Researcher: The target is a four-helix bundle copper-binding protein from Bacillales: MSNQNYQDLLETLHDCMTACNHCFNSCLQEDDVKMMAECIRLDRECADICSYLESAISRNSPFIKELATVCAKICTACGEECKKHQHDHCQKCADACFKCADACKKIS

The starting nanobody is: QLQLVESGGGLVQAGGSMRLSCAASRNFGYGDMGWHRQAPGKQRELVAKINFLRTSYADSVKGRFTISRDNTKNTVYLQMNSLKVEDTAVYYCAARIYSEGESYWGQGTQVTVSS

This is the structural model for those sequences.
Amino acid sequence: MSNQNYQDLLETLHDCMTACNHCFNSCLQEDDVKMMAECIRLDRECADICSYLESAISRNSPFIKELATVCAKICTACGEECKKHQHDHCQKCADACFKCADACKKIS
Amino acid sequence: QLQLVESGGGLVQAGGSMRLSCAASRNFGYGDMGWHRQAPGKQRELVAKINFLRTSYADSVKGRFTISRDNTKNTVYLQMNSLKVEDTAVYYCAARIYSEGESYWGQGTQVTVSS
């Protein structure tokens, strides 16, 4: 496994964590917060798993592949939910989540 | 379903500057956008890319080229300074929209740098 593959994945994980945290906060500011509830929940899950996987990669955890499998699943769910909403923060988050899911699938 | 149209190419003397534009036919969110180039007889190479958070550049253009994005105009730019003959190529705009699972390419614009 090359150092380039992990460098690209780490950047992708960080970008996804950032987009999901921004979307989380932005959803709470929308007029209809109840409409955004599932997006909010999944943004939290996705940001947390991306951050955790980044940490696990950095310490060469023996569980990286298992964590990547879970990360891909959560990112896919978050992307599908955020894709439903036309807000800029949701569309940005959806793209970041799908990119992250693709990257995680490559190492799992 | 997404069209990317490049403009701004042409002939320029070495040491000169040029700005390329890539206009998207619709708002497509914040997918990855970038510029690639292909010189005669060479493989297409990534020149610069931009997402919602960061930019990155090929080593051969760092410090000379700048990518930027105007989301209100659905347009990405490539400012090319200190041009060299080696920069002569067809420049392609590209977009990757991960939520759609699609990649889109423009038709390309010729940049020719004369000595």
């Amino acid at each position: 496994m090359s150092n380039q593959n992990y460098q690209d994945l780490l950047e992708t994980l960080h970008d996804c964590m950032t987009a999901c945290n921004h979307c989380f906060n932005s959803c709470l500011q929308e007029d209809d917060v109840k409409m955004m509830a599932e997006c909010i929940r999944l943004d939290r899950e996705c940001a947390d798993i991306c951050s955790y996987l980044e940490s696990a990669i950095s310490r060469n955890s023996p569980f990286i592949k298992e964590l990547a499998t879970v990360c891909a699943k959560i990112c896919t769910a978050c992307g599908e939910e955020c894709k439903k909403h036309q807000h800029d923060h949701c569309q940005k988050c959806a793209d970041a989540c799908f990119k992250c899911a693709d990257a995680c699938k490559k190492i799992s | 379903q997404l069209q990317l149209v490049e403009s701004g190419g042409g002939l320029v003397q070495a040491g000169g500057s040029m700005r390329l534009s890539c206009a998207a036919s619709r708002n497509f969110g914040y997918g990855d956008m970038g510029w690639h180039r292909q010189a005669p007889g060479k493989q297409r190479e990534l020149v610069a890319k931009i997402n919602f958070l960061r930019t990155s550049y090929a080593d051969s253009v760092k410090g000379r080229f700048t990518i930027s994005r105007d989301n209100t105009k659905n347009t990405v730019y490539l400012q090319m300074n200190s041009l060299k003959v080696e920069d002569t190529a067809v420049y392609y705009c590209a977009a990757r929209i991960y939520s759609e699972g699609e990649s889109y390419w423009g038709q390309g614009t010729q940049v020719t740098v004369s000595s």

Where does it sit?

Modeller: On a helical face with mixed charges. Binder Asp32 pairs with target Lys99, while binder Asn51 and Arg54 engage target Asp15. In CDR3, binder Tyr98 and Ser99 lie against target Asp95 and Phe98. Numbering is sequential along each chain, without an antibody scheme. All structures and binding effects here are computed, not measured.

Researcher: Would Ser56→Lys make the binder better?

Modeller: Probably not; predicted binding looks about the same. Binder Ser56, in CDR2, has no lasting contact, and lysine reaches a salt bridge with target Asp8. However, binder Lys49 also comes near target Lys99, and that repulsion may offset the gain. The starting design remains the current lead.

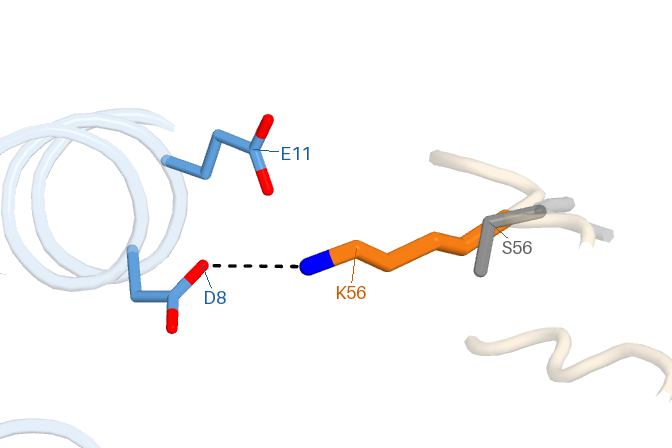
Ser56→Lys near target Asp8 and Glu11, with the old side chain gray, the new one orange and target residues blue. Here and below, any dashes link polar atoms that lie close in one sampled model; the description keeps to bonds found in a majority of the models.

Researcher: Any binding benefit from Tyr30→Arg + Phe52→Met?

Modeller: None. It's a large predicted liability. Binder Tyr30 hydrogen-bonds to target Asp88, binder Phe52 rests on target Asp15 and Ala19, and both rings touch target Lys92. The variant has no reliable placement, so its contacts are unknown, though arginine might be unwelcome beside that lysine.

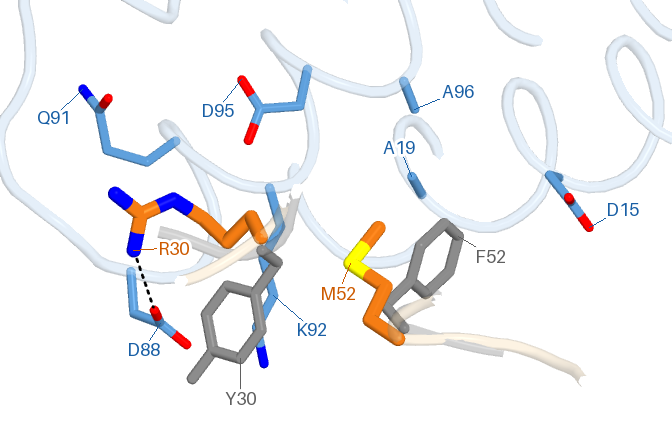
Tyr30→Arg + Phe52→Met, with target residues including Asp15, Ala19, Asp88 and Lys92.

Researcher: I only have budget for variants that improve binding. Does Gly31→Phe + Phe52→Asp qualify?

Modeller: It qualifies; predicted binding goes up, and this becomes the current lead. Binder Asp52 trades the ring's packing for a salt bridge with target Lys92. Binder Phe31 loses glycine's backbone hydrogen bond to target Asp95 and finds no stable partner. Binder Tyr30 shifts from target Asp88 to Gln91 and Asp95, and binder Asn51 releases target Asp15. The new charge pair plausibly helps, but neither edit is isolated.

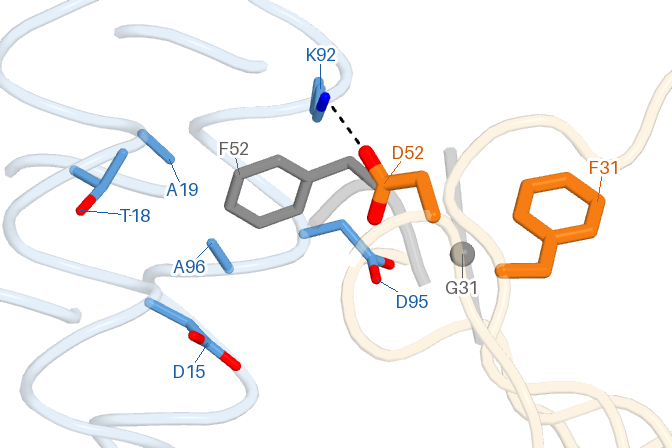
Gly31→Phe + Phe52→Asp, with target residues including Asp15, Lys92 and Asp95.

Researcher: Would Asp52→Tyr + Ser99→Glu improve on that?

Modeller: Probably not; it looks far worse, with no dependable bound model. Tyrosine cannot keep the salt bridge to target Lys92. Binder Ser99 hydrogen-bonds to target Asp95, so glutamate there could put acid against acid.

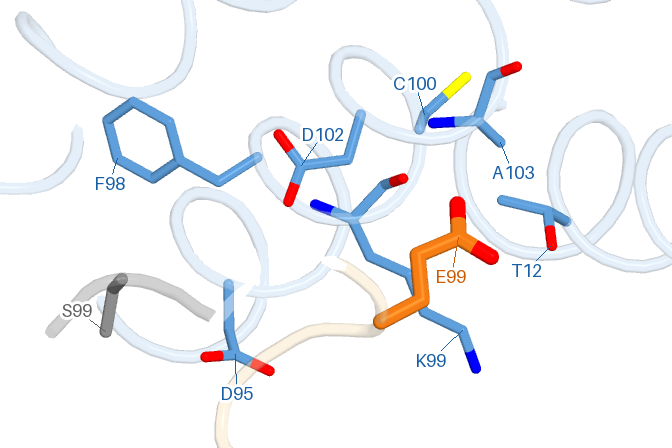
Ser99→Glu laid onto the earlier design's pose, near target Asp95, Phe98, Lys99 and Asp102.

Researcher: Any benefit from Arg96→Tyr + Ser99→His?

Modeller: None; predicted binding is much poorer. In the current lead, binder Arg96 forms a salt bridge with target Asp102, and binder Ser99 fits against target Asp95 and Phe98. Lost charge or added bulk could be responsible, but the variant's position is too uncertain to tell.

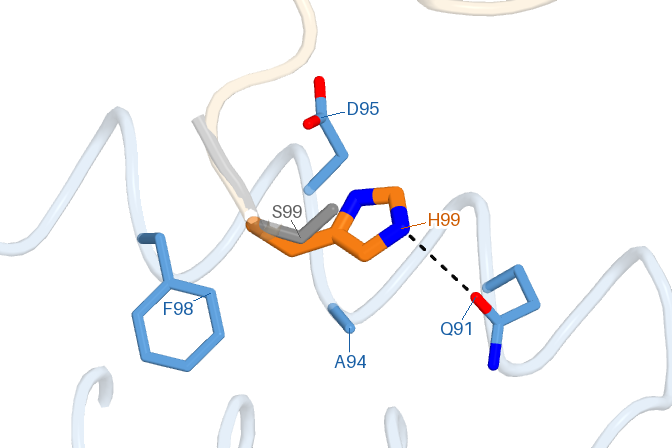
Ser99→His beside target Gln91, Ala94, Asp95 and Phe98.

Researcher: Does Arg54→Tyr + Tyr98→Thr earn a place in the budget?

Modeller: It doesn't; computed binding drops sharply. The edits remove the charge that pairs with target Asp15 and the ring that lies across target Asp95, Phe98 and Lys99. Threonine is probably too short to cover that patch, although no trustworthy arrangement emerges to show it.

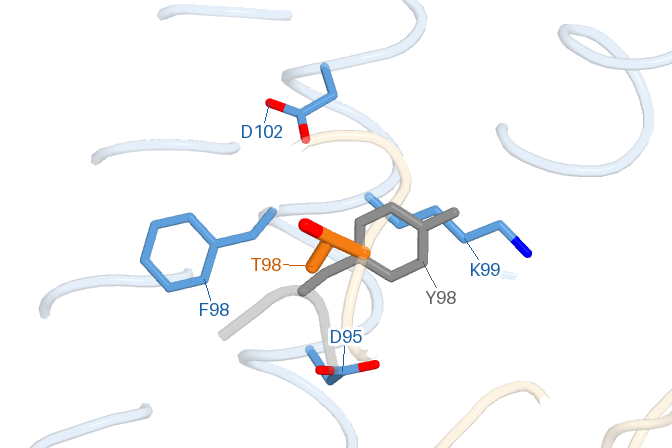
Tyr98→Thr laid onto the earlier design's pose, with target Asp95, Phe98, Lys99 and Asp102.

Researcher: Would Asp32→Pro + Tyr98→Trp make the binder better?

Modeller: Probably not; the prediction is far worse. Proline gives up binder Asp32's salt bridge with target Lys99. Tryptophan keeps binder position 98 aromatic, but may not fit where tyrosine does. The new contacts are unresolved, and either edit could be the cause.

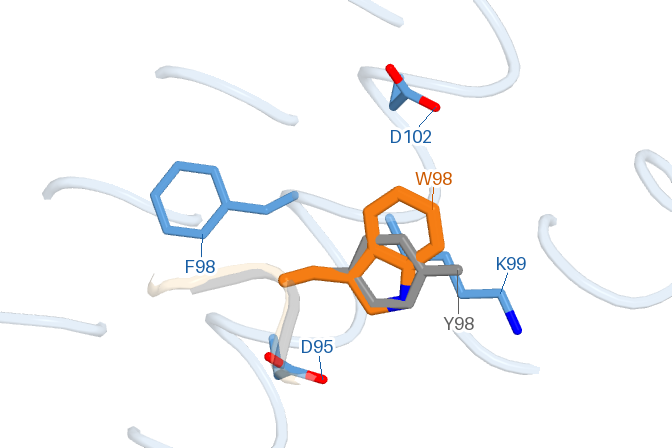
Tyr98→Trp beside target Asp95, Phe98, Lys99 and Asp102.

Researcher: Any binding benefit from Ser56→Lys on the current lead?

Modeller: Yes, a predicted benefit, and the edit is carried forward. Where serine has no steady partner, binder Lys56 now bridges to target Asp8 and Glu11. On the starting design it pairs only with target Asp8, and like charges meet elsewhere. Fuller use of this acidic patch may explain the difference, so an edit that looks neutral can deserve another try once the binder changes.

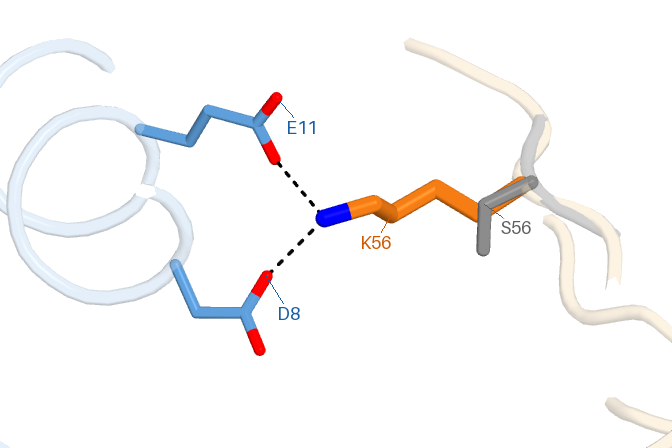
Ser56→Lys beside target Asp8 and Glu11.

Researcher: Does Asp52→Tyr + Lys56→Asp qualify for my budget?

Modeller: It doesn't; modelled binding falls steeply. Binder Tyr52 touches target Ala19 in place of the salt bridge to target Lys92. Binder Asp56 loses lysine's pairings and puts a negative charge near target Glu11. Binder Arg96 also parts from target Asp102. Regained contacts with target Asp15 and Thr18 apparently cannot make up for the poorer charge matching.

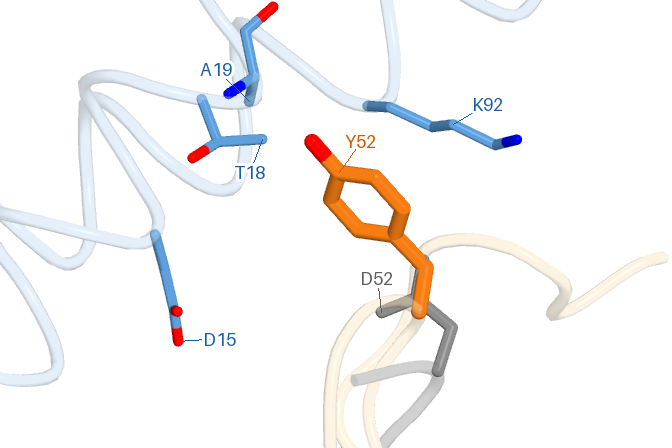
Asp52→Tyr among target Asp15, Thr18, Ala19 and Lys92.

Researcher: Would Asp32→Pro alone be an improvement?

Modeller: Probably not; it looks far worse even with binder Tyr98 intact. The salt bridge to target Lys99 disappears, proline only grazes target Asp95, and binder Tyr30 loses its packing on that same residue. This isolates the edit as harmful, though the cost could come from the missing charge, from proline constraining the CDR1 backbone, or both.

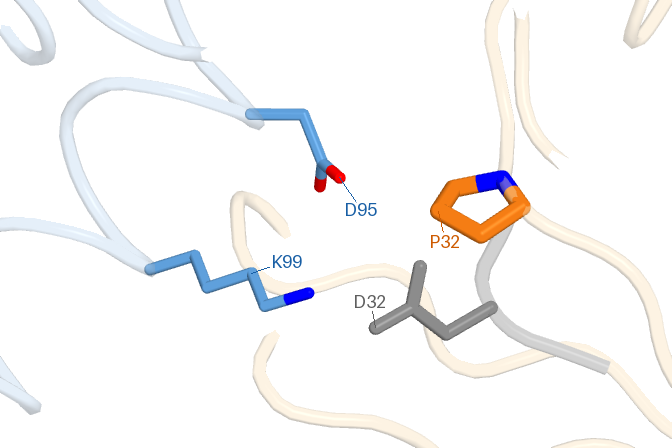
Asp32→Pro near target Asp95 and Lys99.

Researcher: Any gain from Asp32→Trp + Tyr98→Lys?

Modeller: None. It's a major predicted liability, and the complex cannot be modelled with confidence. Target Lys99 would lose its acidic partner and might face a positive charge where the binder's ring lay. That is an inference from the current lead's contacts.

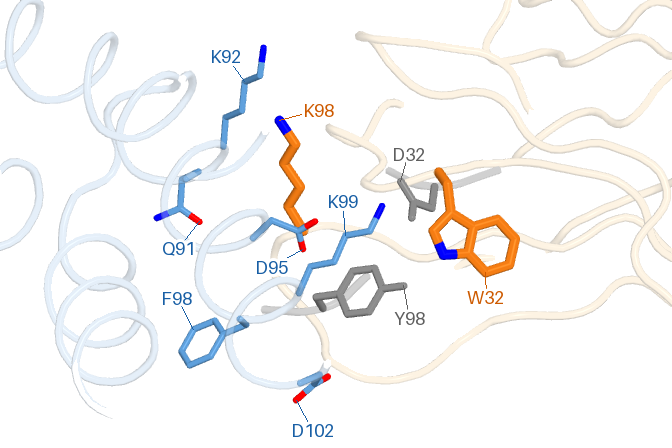
Asp32→Trp + Tyr98→Lys laid onto the earlier design's pose, near target Asp95, Phe98 and Lys99.

Researcher: Is Tyr30→Asp + Arg96→Asn worth paying for?

Modeller: It isn't; expected binding goes far down. Binder Asp30 gains a salt bridge with target Lys92 but gives up tyrosine's packing on target Gln91 and Asp95. Meanwhile, binder Asp52 loses its own bridge to that lysine, so the new acid seems merely to take over an existing partner. Binder Asn96, shorter and neutral, drops the link to target Asp102.

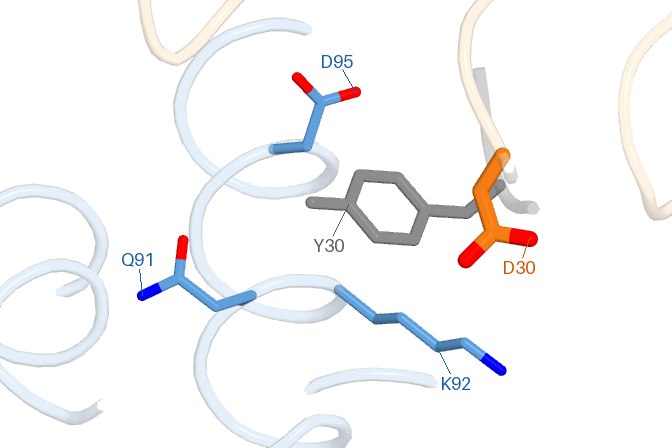
Tyr30→Asp beside target Gln91, Lys92 and Asp95.

Researcher: Would Asp52→Arg + Arg54→Met make the binder better?

Modeller: Probably not; it looks much worse. The first edit reverses the charge facing target Lys92, and the second removes the charge facing target Asp15. Losing those CDR2 salt bridges is a reasonable explanation, but there is no settled structure to read new contacts from.

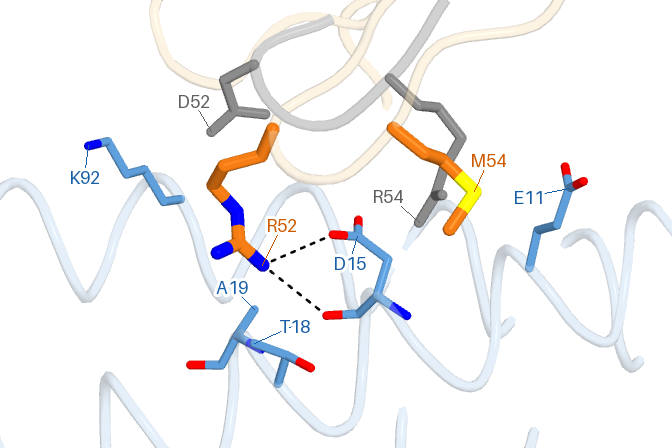
Asp52→Arg + Arg54→Met, with target residues including Glu11, Asp15 and Lys92.

Researcher: Any binding benefit from Ile97→Phe + Tyr98→Arg?

Modeller: None; the predicted loss is large, and the binder's placement becomes unclear. Binder Ile97 only brushes target Asp95, whereas binder Tyr98 makes a backbone hydrogen bond to it and rests on target Phe98 and Lys99. Every replacement of that tyrosine so far fares badly, but always alongside another edit, so its importance remains an inference.

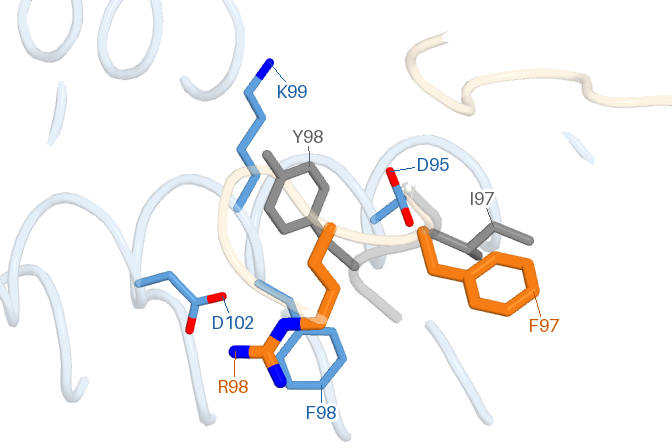
Ile97→Phe + Tyr98→Arg laid onto the earlier design's pose, with target Asp95, Phe98, Lys99 and Asp102.

Researcher: Does Tyr30→Trp + Ser99→Arg make the budget?

Modeller: It doesn't; predicted binding goes down. Binder Trp30 still lies on target Lys92 and Asp95, exchanging target Gln91 for Ala96. Binder Arg99 gains a salt bridge to target Asp95 and a hydrogen bond to target Gln91, but loses serine's contacts with target Lys83 and Ala94. Binder Tyr98 also loses its backbone hydrogen bond to target Asp95. The larger side chains may disturb a close fit despite the attractive charge.

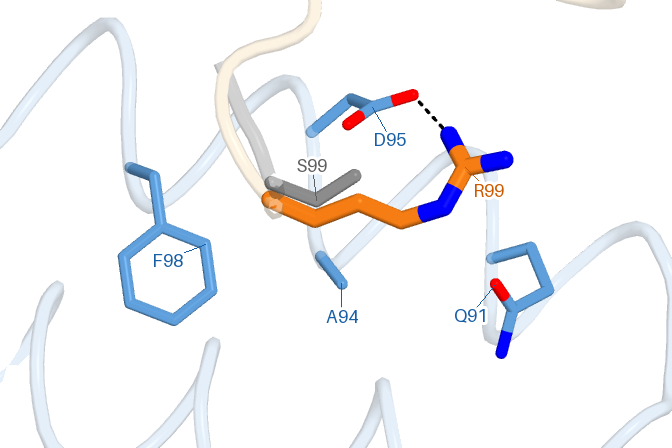
Ser99→Arg beside target Gln91, Ala94, Asp95 and Phe98.

Researcher: Would Leu53→Asn + Glu102→Arg make the binder better?

Modeller: Probably, yes; the prediction improves, making this the current lead. Binder Leu53 simply rests against target Asp15, while asparagine keeps that contact and adds a hydrogen bond, as suits an amide beside an acid. Binder Arg54 also gains packing on target Glu11. Binder position 102 has no persistent contact before or after, though its charge reversal could act at a distance. The credit cannot be divided.

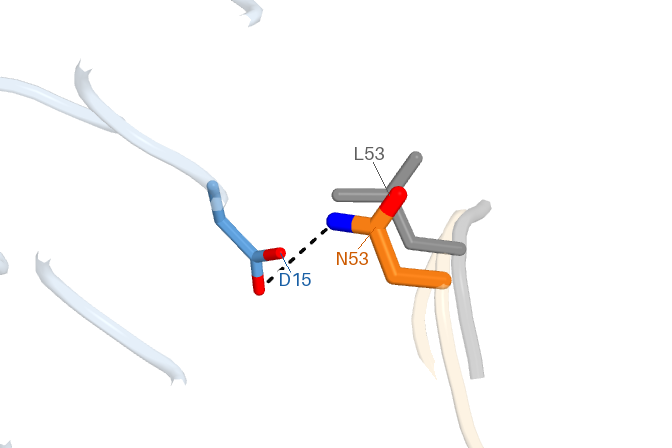
Leu53→Asn beside target Asp15.

Researcher: Which design comes out best overall?

Modeller: The one carrying Gly31→Phe + Phe52→Asp + Leu53→Asn + Ser56→Lys + Glu102→Arg. It is predicted to bind far better than the start, with moderate confidence in the modelled interface. Its sequence is: QLQLVESGGGLVQAGGSMRLSCAASRNFGYFDMGWHRQAPGKQRELVAKINDNRTKYADSVKGRFTISRDNTKNTVYLQMNSLKVEDTAVYYCAARIYSEGRSYWGQGTQVTVSS

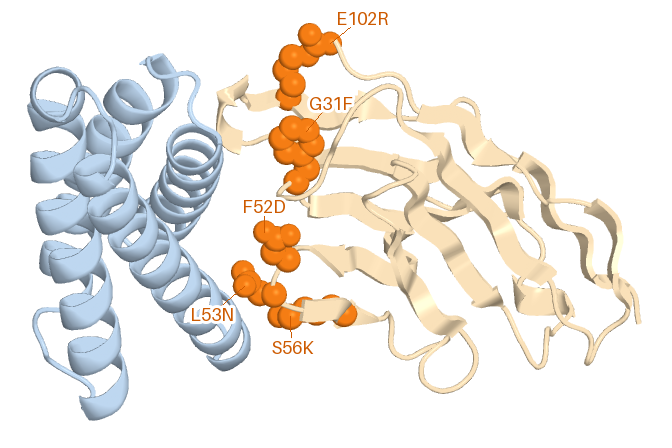
The whole final complex, with the target pale blue, the binder pale orange and side chains that differ from the start as orange spheres.

Researcher: What does this target want from a binder?

Modeller: The predictions favor charges matched patch by patch. Acids at binder positions 32 and 52 meet target Lys99 and Lys92, respectively. Positive side chains face the target's acids: binder Arg54 at target Asp15, binder Lys56 at target Asp8 and Glu11, and binder Arg96 at target Asp102. A hydrogen-bond donor at binder position 53 also seems to suit target Asp15. Only binder positions 32 and 56 have support from single edits.

Around target Asp95, the favored design keeps tyrosines at binder positions 30 and 98 for packing. A small serine at binder position 99 sits against target Phe98, with the CDR3 backbone close enough to hydrogen-bond to target Asp95.

The predictions argue against proline at binder position 32, against removing or reversing paired charges, and, less directly, against replacing those tyrosines or enlarging binder Ser99. They also caution against adding a salt bridge at the expense of contacts already in place.